Substitutions in a minibinder designed against BUD32

The target was the EKC/KEOPS complex subunit BUD32 from Hypocreales, possibly a single domain of the protein.

Target sequence: MADNSVEYPNVEYPGGFGIHDVIGYGNSSLLVLDSRTLETVTAIKKPLDANGALHVDRERQIYERFARQGGHGGLLKYYGTVENGIRLEYAARHDLDTPDVIEQPLHVRRRWIMQIAVALCFIHGAGVIHGDLRRANILVDDKLHAKVADFAGSSLDLSPLLIESPAFNPYYTPLSTKGDIYAFDQI

Starting binder sequence: MELSEEDKRFIKELFKSLFSEDDPEFKEVIEEVKEEVKEELEEMEKKGIKVPSDFDESLGIIFPDL

Predicted starting complex, target first:
Amino acid sequence: MADNSVEYPNVEYPGGFGIHDVIGYGNSSLLVLDSRTLETVTAIKKPLDANGALHVDRERQIYERFARQGGHGGLLKYYGTVENGIRLEYAARHDLDTPDVIEQPLHVRRRWIMQIAVALCFIHGAGVIHGDLRRANILVDDKLHAKVADFAGSSLDLSPLLIESPAFNPYYTPLSTKGDIYAFDQI
Amino acid sequence: MELSEEDKRFIKELFKSLFSEDDPEFKEVIEEVKEEVKEELEEMEKKGIKVPSDFDESLGIIFPDL
Repeated sequence: MADNSVEYPNVEYPGGFGIHDVIGYGNSSLLVLDSRTLETVTAIKKPLDANGALHVDRERQIYERFARQGGHGGLLKYYGTVENGIRLEYAARHDLDTPDVIEQPLHVRRRWIMQIAVALCFIHGAGVIHGDLRRANILVDDKLHAKVADFAGSSLDLSPLLIESPAFNPYYTPLSTKGDIYAFDQI
Repeated sequence: MELSEEDKRFIKELFKSLFSEDDPEFKEVIEEVKEEVKEELEEMEKKGIKVPSDFDESLGIIFPDL
């Protein structure tokens, strides 16, 4: 169980939720698990501050663009807005950066490559450039299908990318400065 | 719109991390993936979804011939 005892100032949880519902947080947003509003489990992504609101709004615009293009199975389902946040399909913390992922049968790994390639084509066809494509941003659902995720820093219609400075990652030289940033990237 | 060089690099690195050139099924996997991706893109074009103009060339770079 992740220890999430630190509460960010100026952040209110969605109604009926608290710190024990948090399943992730970053520099700009908080991810809250909602197992009680719909018949399926979903995640609510909320901004932490004004910069976070910009990122969450960009991701909202992008998911709404995907919906207008007919949707695609290589993306998380989008359930609309919730207060100043968005509701997305909950994928467990399974992503292509976990060690046991490469132990899957050949036909599963072959399918993942195909699914990712096709999803990128859909994404680009919708006028979106991901901008931070890496294994941690490819989620795997409970049926072992790959989904491209995390459009908070992405470009829509050639807008500038909103990619923050390199996040905490043990394989990168840290940017100067903020202890808060280091603690944030632990989950 | 063309796939970015960054996207092509990501797919290539991912393929290398998930498959070994020594895998006895390696050649079949490459050809099957190329064909399935091509078929999916043709279906997207039939639906009016825009696909990258350089995708066939990108497939050859991403999934090298056996």

All structures and changes in binding described here were computational predictions, and none was checked by experiment.

Mutant 1 combined L18→Q and V37→A in the starting binder, which served as the baseline. L18, in the first helix, had packed against target I102, R109 and I113 and hydrogen-bonded to R109 through its backbone. V37, in the second helix, had contacted target M114 and A117. Predicted binding was sharply reduced, and no reliable complex was obtained. Both substitutions removed hydrophobic surface, so either could have been responsible.

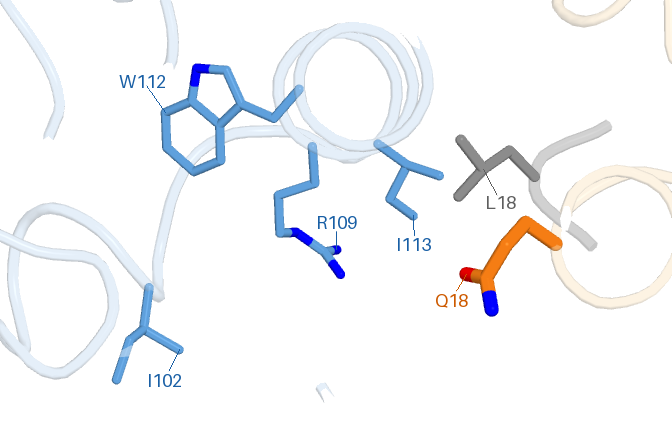
L18→Q is shown with target I102, R109, W112 and I113, with the old side chain in gray, the new one in orange and target residues in blue. Throughout, dashed lines are the polar contacts of just the one model drawn; the text goes by what most predictions agree on, which may be fewer bonds.

Mutant 2 carried E25→D in the second helix, where the glutamate had only grazed target L106. Predicted binding was essentially unchanged, and the baseline was kept. The shorter aspartate made no persistent target contact, suggesting that the original one had contributed little.

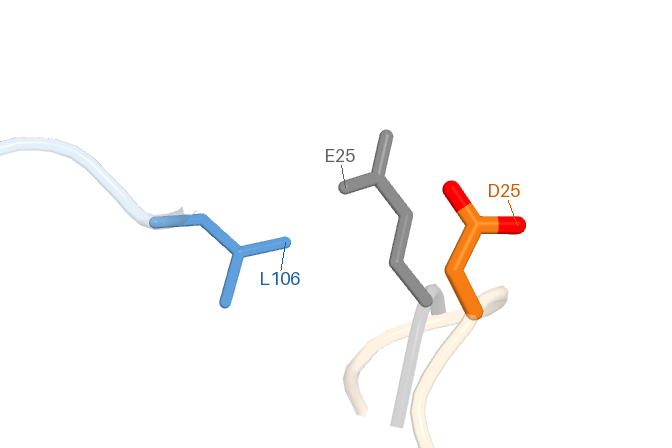
E25→D is shown with target L106.

In mutant 3, L18→G removed the side chain that lay against target I102, R109 and I113. This greatly reduced predicted binding and left the binder without a dependable placement. Glycine offers no side chain for packing and tends to destabilize helices, and both effects probably mattered.

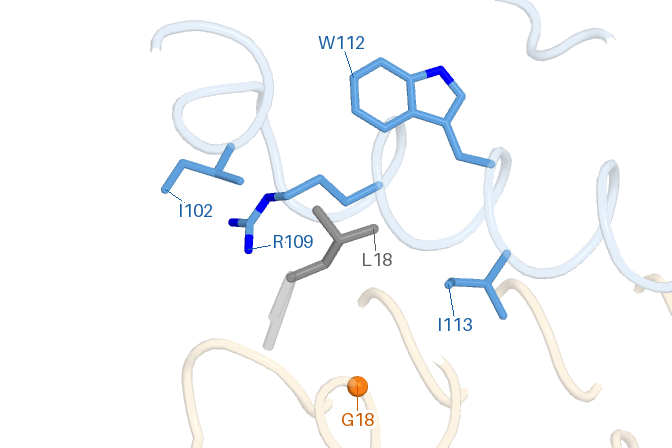
L18→G is shown with target I102, R109, W112 and I113, with the mutant superimposed on the baseline pose.

Mutant 4 introduced E25→Y at the position that brushed target L106. Predicted binding was reduced, and the docking was too uncertain to assign contacts. Since aspartate had been tolerated, the bulk of the ring or the loss of negative charge may have been unfavorable.

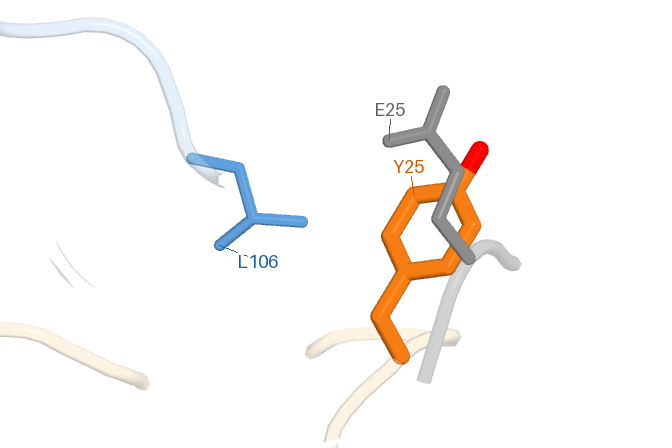
E25→Y is shown with target L106.

In mutant 5, E36→Q neutralized a second-helix glutamate that had formed a salt bridge with target R110. There was no appreciable change in predicted binding, and the substitution was not retained. Q36 lost the bridge and only skimmed target M114. The ion pair appeared dispensable, perhaps because binder E32 also paired with R110.

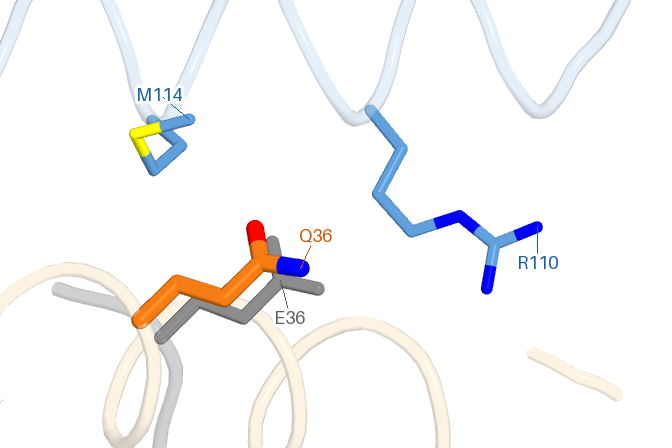
E36→Q is shown with target R110 and M114.

Mutant 6 paired L18→V with E36→N, altering the leucine on target I102, R109 and I113 and the glutamate bridged to target R110. Predicted binding was reduced, with no trustworthy model of the complex. Valine is shorter than leucine and less suited to a helix. The tolerance of Q36 made position 18 the likelier cause, although N36 was not tested alone.

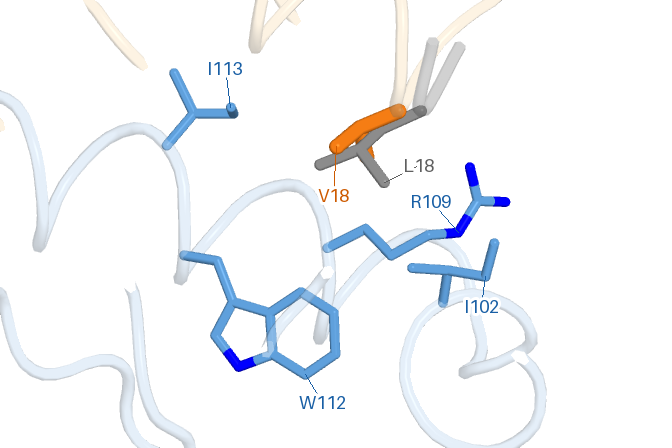
L18→V is shown with target I102, R109, W112 and I113.

Mutant 7 carried L41→Y in the second helix, where leucine had rested on target C121. The substitution reduced predicted binding, and the binder could not be positioned with confidence. A larger, more rigid side chain with a polar tip may have fitted poorly against this target helix.

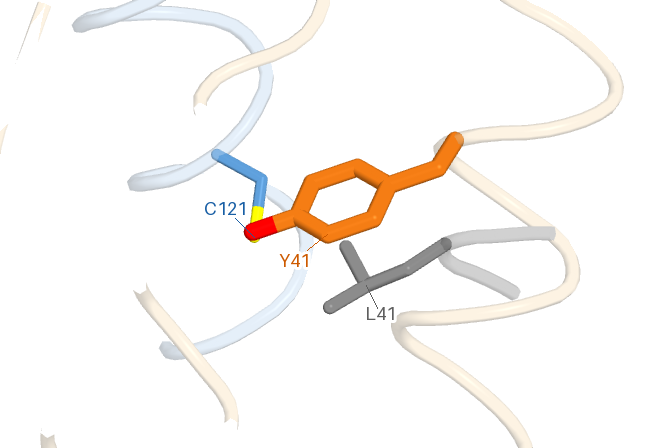
L41→Y is shown with target C121.

In mutant 8, S17→F replaced a first-helix serine that had hydrogen-bonded to target R135. Predicted binding was greatly improved, and this mutant became the baseline. F17 packed against target V101, I102 and R135, while binder E32 gained packing against target R110. The ring probably covered a hydrophobic patch beyond the reach of serine, more than compensating for the lost hydrogen bond.

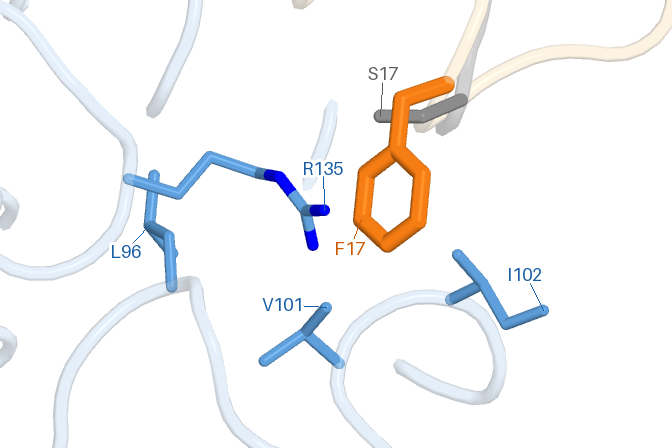
S17→F is shown with target L96, V101, I102 and R135.

Mutant 9 combined F17→A and L18→F. In the baseline, F17 lay on target V101, I102 and R135, and L18 on target R109, W112 and I113. Together the substitutions reduced predicted binding. A17 retained only a faint contact with R135. F18 kept the leucine's contacts, including the backbone hydrogen bond to R109, and also reached target L96 and I102, while binder L14 lost L96. The added packing apparently did not replace the ring at position 17, though the effect of F18 alone remained unknown.

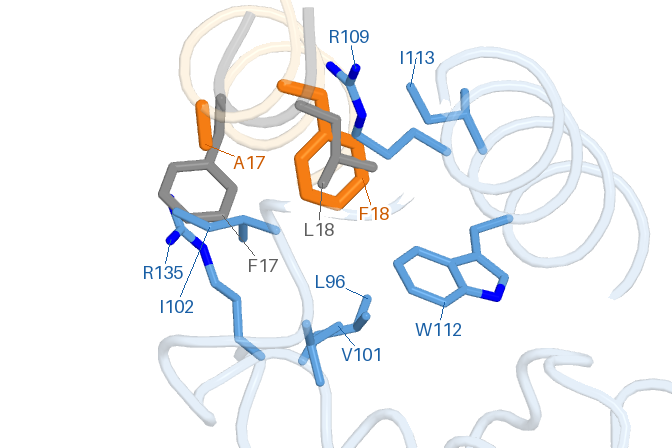
F17→A and L18→F are shown with target L96, V101, I102, R109, W112, I113 and R135.

Mutant 10 contained E2→Q and V33→A. The backbone of E2, in the N-terminal loop, had hydrogen-bonded to target H124, and V33, in the second helix, had packed against target R110 and I113. Predicted binding was reduced. Q2 was left in marginal contact with H124, and A33 in marginal contact with target M114. Loss of the valine's packing was a plausible cause, but the two substitutions were not separated.

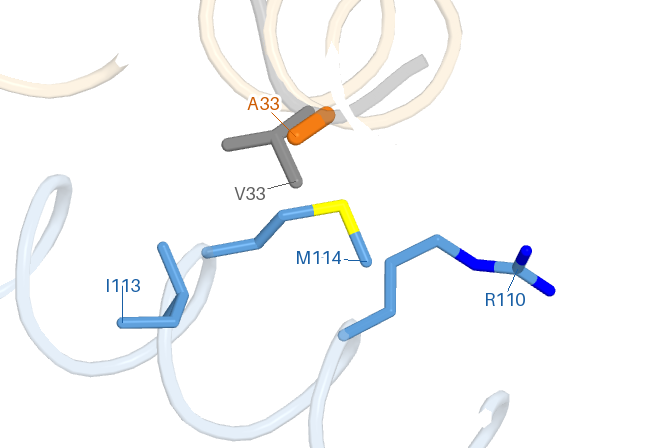
V33→A is shown with target R110, I113 and M114.

In mutant 11, F17→I replaced the ring on target V101, I102 and R135, and L18→K replaced the leucine on target R109, W112 and I113. A large reduction in predicted binding followed, and no credible pose emerged. Lysine would have brought a positive charge to a largely hydrophobic site beside R109, and isoleucine may have covered less of the adjacent patch than phenylalanine.

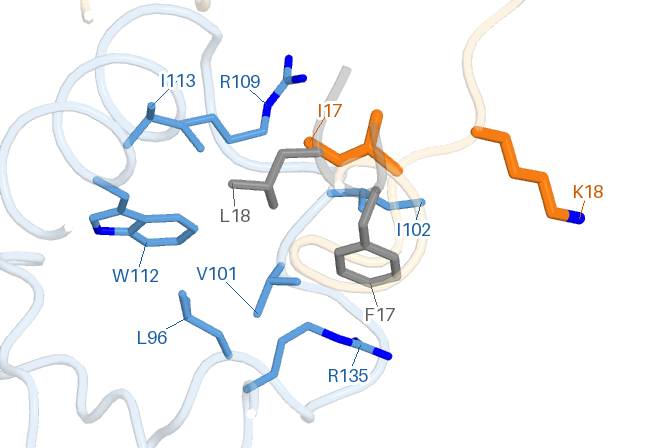
F17→I and L18→K are shown with target L96, V101, I102, R109, W112, I113 and R135, with the mutant superimposed on the baseline pose.

Mutant 12 carried D7→S early in the first helix, where the aspartate lay against target L120 and L133. Predicted binding was improved, and the substitution joined F17 in a new baseline. S7 packed against L120 but no longer L133. Nearby, binder E6 gained contacts with target H130 and L133, and binder S4 hydrogen-bonded to target H124 as the backbone of E2 released it. Removing a charge from between leucines may have let this end of the helix settle more favorably.

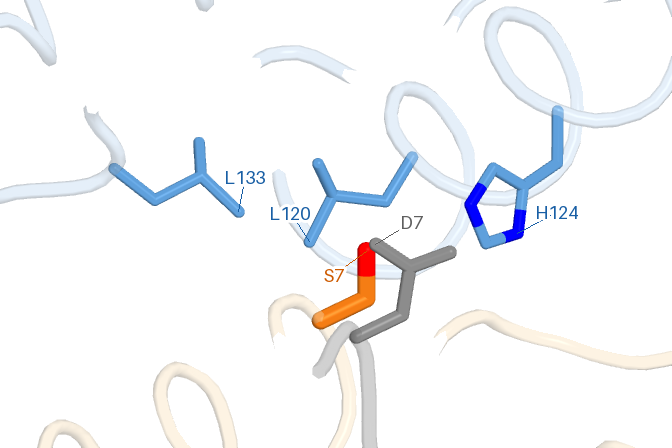
D7→S is shown with target L120, H124 and L133.

In mutant 13, F10→W enlarged a first-helix ring that had contacted target I116, L133, R134, R135 and I138. Predicted binding was markedly reduced. W10 hydrogen-bonded to the backbone of L133 and kept most of the packing, but lost R135. Binder E6 also lost its contact with target H130 and its hydrogen bonds to the backbone of target D132 and L133. The indole was probably too large for the site and disturbed the fit along this target loop.

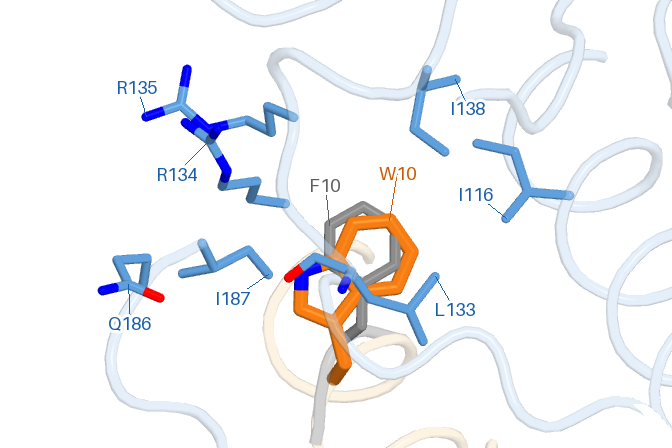
F10→W is shown with target I116, L133, R134, R135, I138, Q186 and I187.

Mutant 14 combined E5→Q and F19→E. E5, in the first helix, had no lasting target contact, whereas F19, in the loop after that helix, had packed against target L106, R109 and I113. The pair strongly reduced predicted binding, and the modelled placement was unreliable. F19→E was the more likely cause, since a carboxylate would be a poor replacement for a ring on hydrophobic residues, even with an arginine nearby.

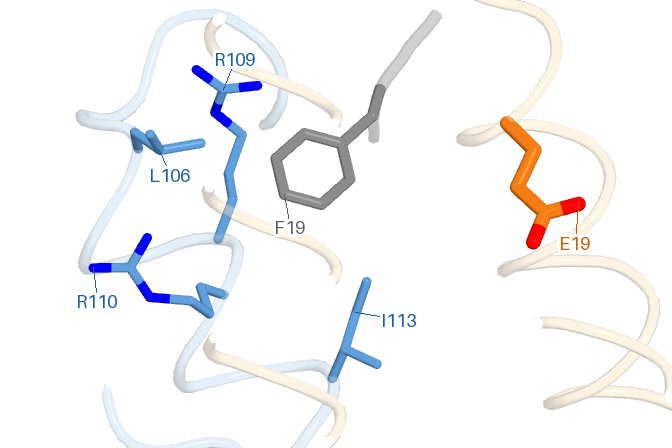
F19→E is shown with target L106, R109, R110 and I113, with the mutant superimposed on the baseline pose.

Mutant 15 introduced L3→M in the N-terminal loop, where leucine had contacted target C121 and H124. Predicted binding stayed about the same, so the baseline stood. M3 kept both partners, as might be expected of a hydrophobic residue of similar size. Elsewhere, binder M1 gained target G127 and binder F55 lost target A117.

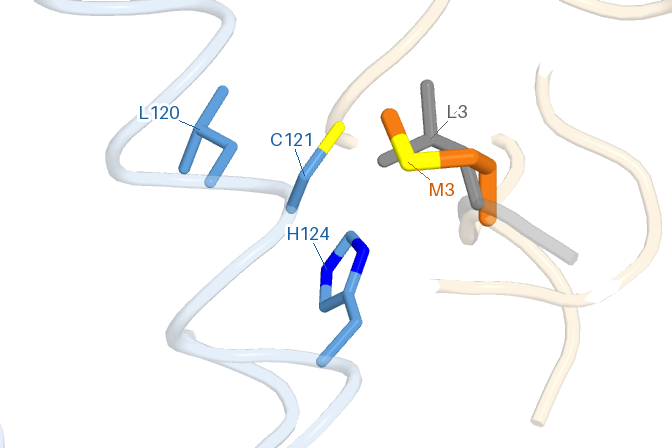
L3→M is shown with target L120, C121 and H124.

Mutant 16 paired L3→M with P52→A. L3 had touched target C121 and H124, and P52, in the loop after the second helix, had also packed against C121. This combination improved predicted binding, and both substitutions entered the baseline. M3 preserved the leucine's contacts, and A52 both packed against C121 and formed a backbone-to-backbone hydrogen bond with it. Binder V51 gained C121, and binder V33 gained target M114. Because L3→M alone had been neutral, the gain probably came from P52→A, at least in the presence of M3. Alanine supplies the backbone NH that proline lacks and may also have allowed the loop to approach more closely.

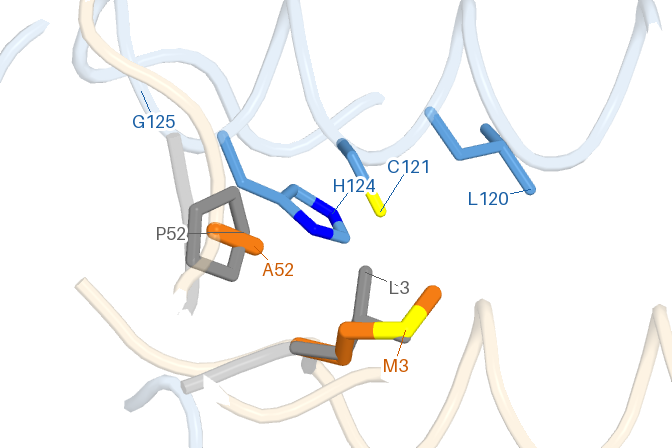
L3→M and P52→A are shown with target L120, C121, H124 and G125.

In mutant 17, K50→P altered the same loop at a lysine that lay against target G125. Predicted binding was effectively unchanged, and the lysine was retained. P50 kept G125 and added target Q69, suggesting that neither the positive charge nor the extra contact mattered much.

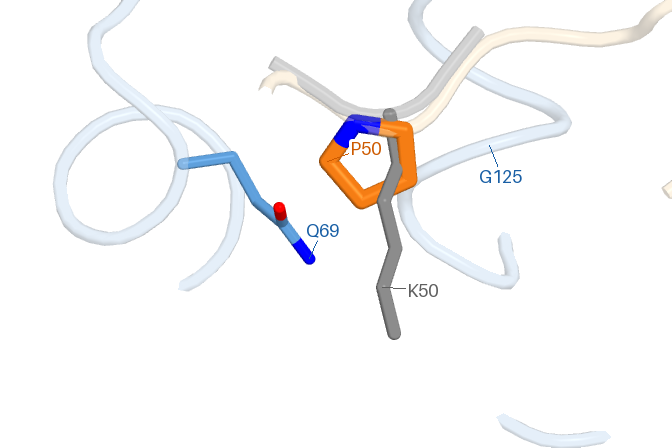
K50→P is shown with target Q69 and G125.

Mutant 18 combined L14→Y and I49→F. L14, in the first helix, had packed against target I113, I116 and R135, and I49, in the loop after the second helix, against target F122. Predicted binding was substantially reduced. Both rings kept the old partners, with Y14 adding target L96 and F49 adding target Q69 and G70. However, binder F17 lost target V101 and binder F19 lost target R110. The extra bulk may have displaced neighboring side chains, but the contacts did not establish which substitution was responsible.

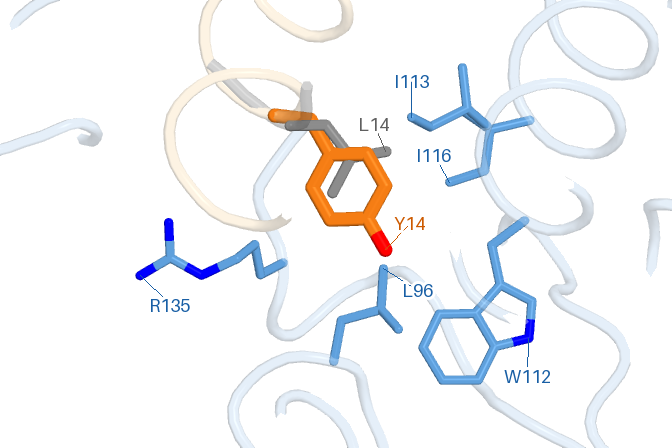
L14→Y is shown with target L96, W112, I113, I116 and R135.

The best design overall was mutant 16, carrying L3→M, D7→S, S17→F and P52→A. Its predicted binding was greatly improved over the starting binder, and its interface was modelled with confidence.

Final binder sequence: MEMSEESKRFIKELFKFLFSEDDPEFKEVIEEVKEEVKEELEEMEKKGIKVASDFDESLGIIFPDL

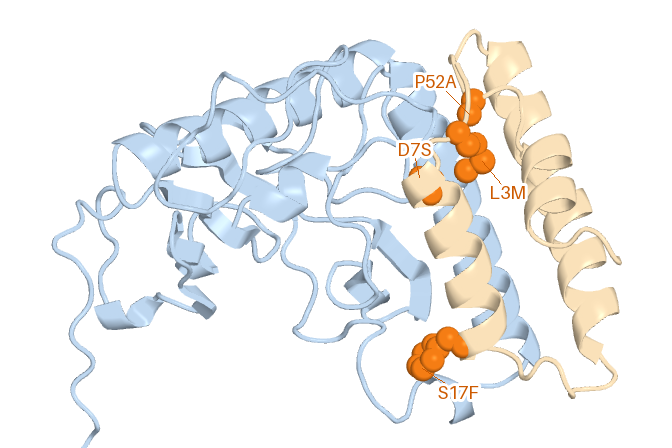
The final complex is shown with the target in pale blue, the binder in pale orange and the side chains that differ from the start as orange spheres.

Overall, the predictions favored a closely fitted hydrophobic face along the binder's first helix and the following loop. F10 lay against the target loop from L133 to R135, L14 on target I113 and I116, L18 on target R109, W112 and I113, and F19 on target L106 and R109. The largest gain came from phenylalanine at position 17, over target V101 and I102. In the second helix, aliphatic V33, V37 and L41 followed the target helix from R110 to C121. Small, uncharged serine was preferred to aspartate at position 7, near the binder E6 hydrogen bonds to the target backbone, and alanine appeared preferable to proline at position 52, beside target C121.

The predictions argued against glycine at binder position 18, tryptophan at 10 and tyrosine at 25 or 41. Mutants with polar or charged residues at 18 or 19, alanine at 33 or 37, or rings at both 14 and 49 were also disfavored, although that evidence came from paired substitutions. Positions 3, 36 and 50 each tolerated a replacement, and the salt bridge from binder E36 appeared unnecessary. Added bulk was favored where it reached uncovered hydrophobic surface at position 17, but not where an existing side chain already seemed to fill the site.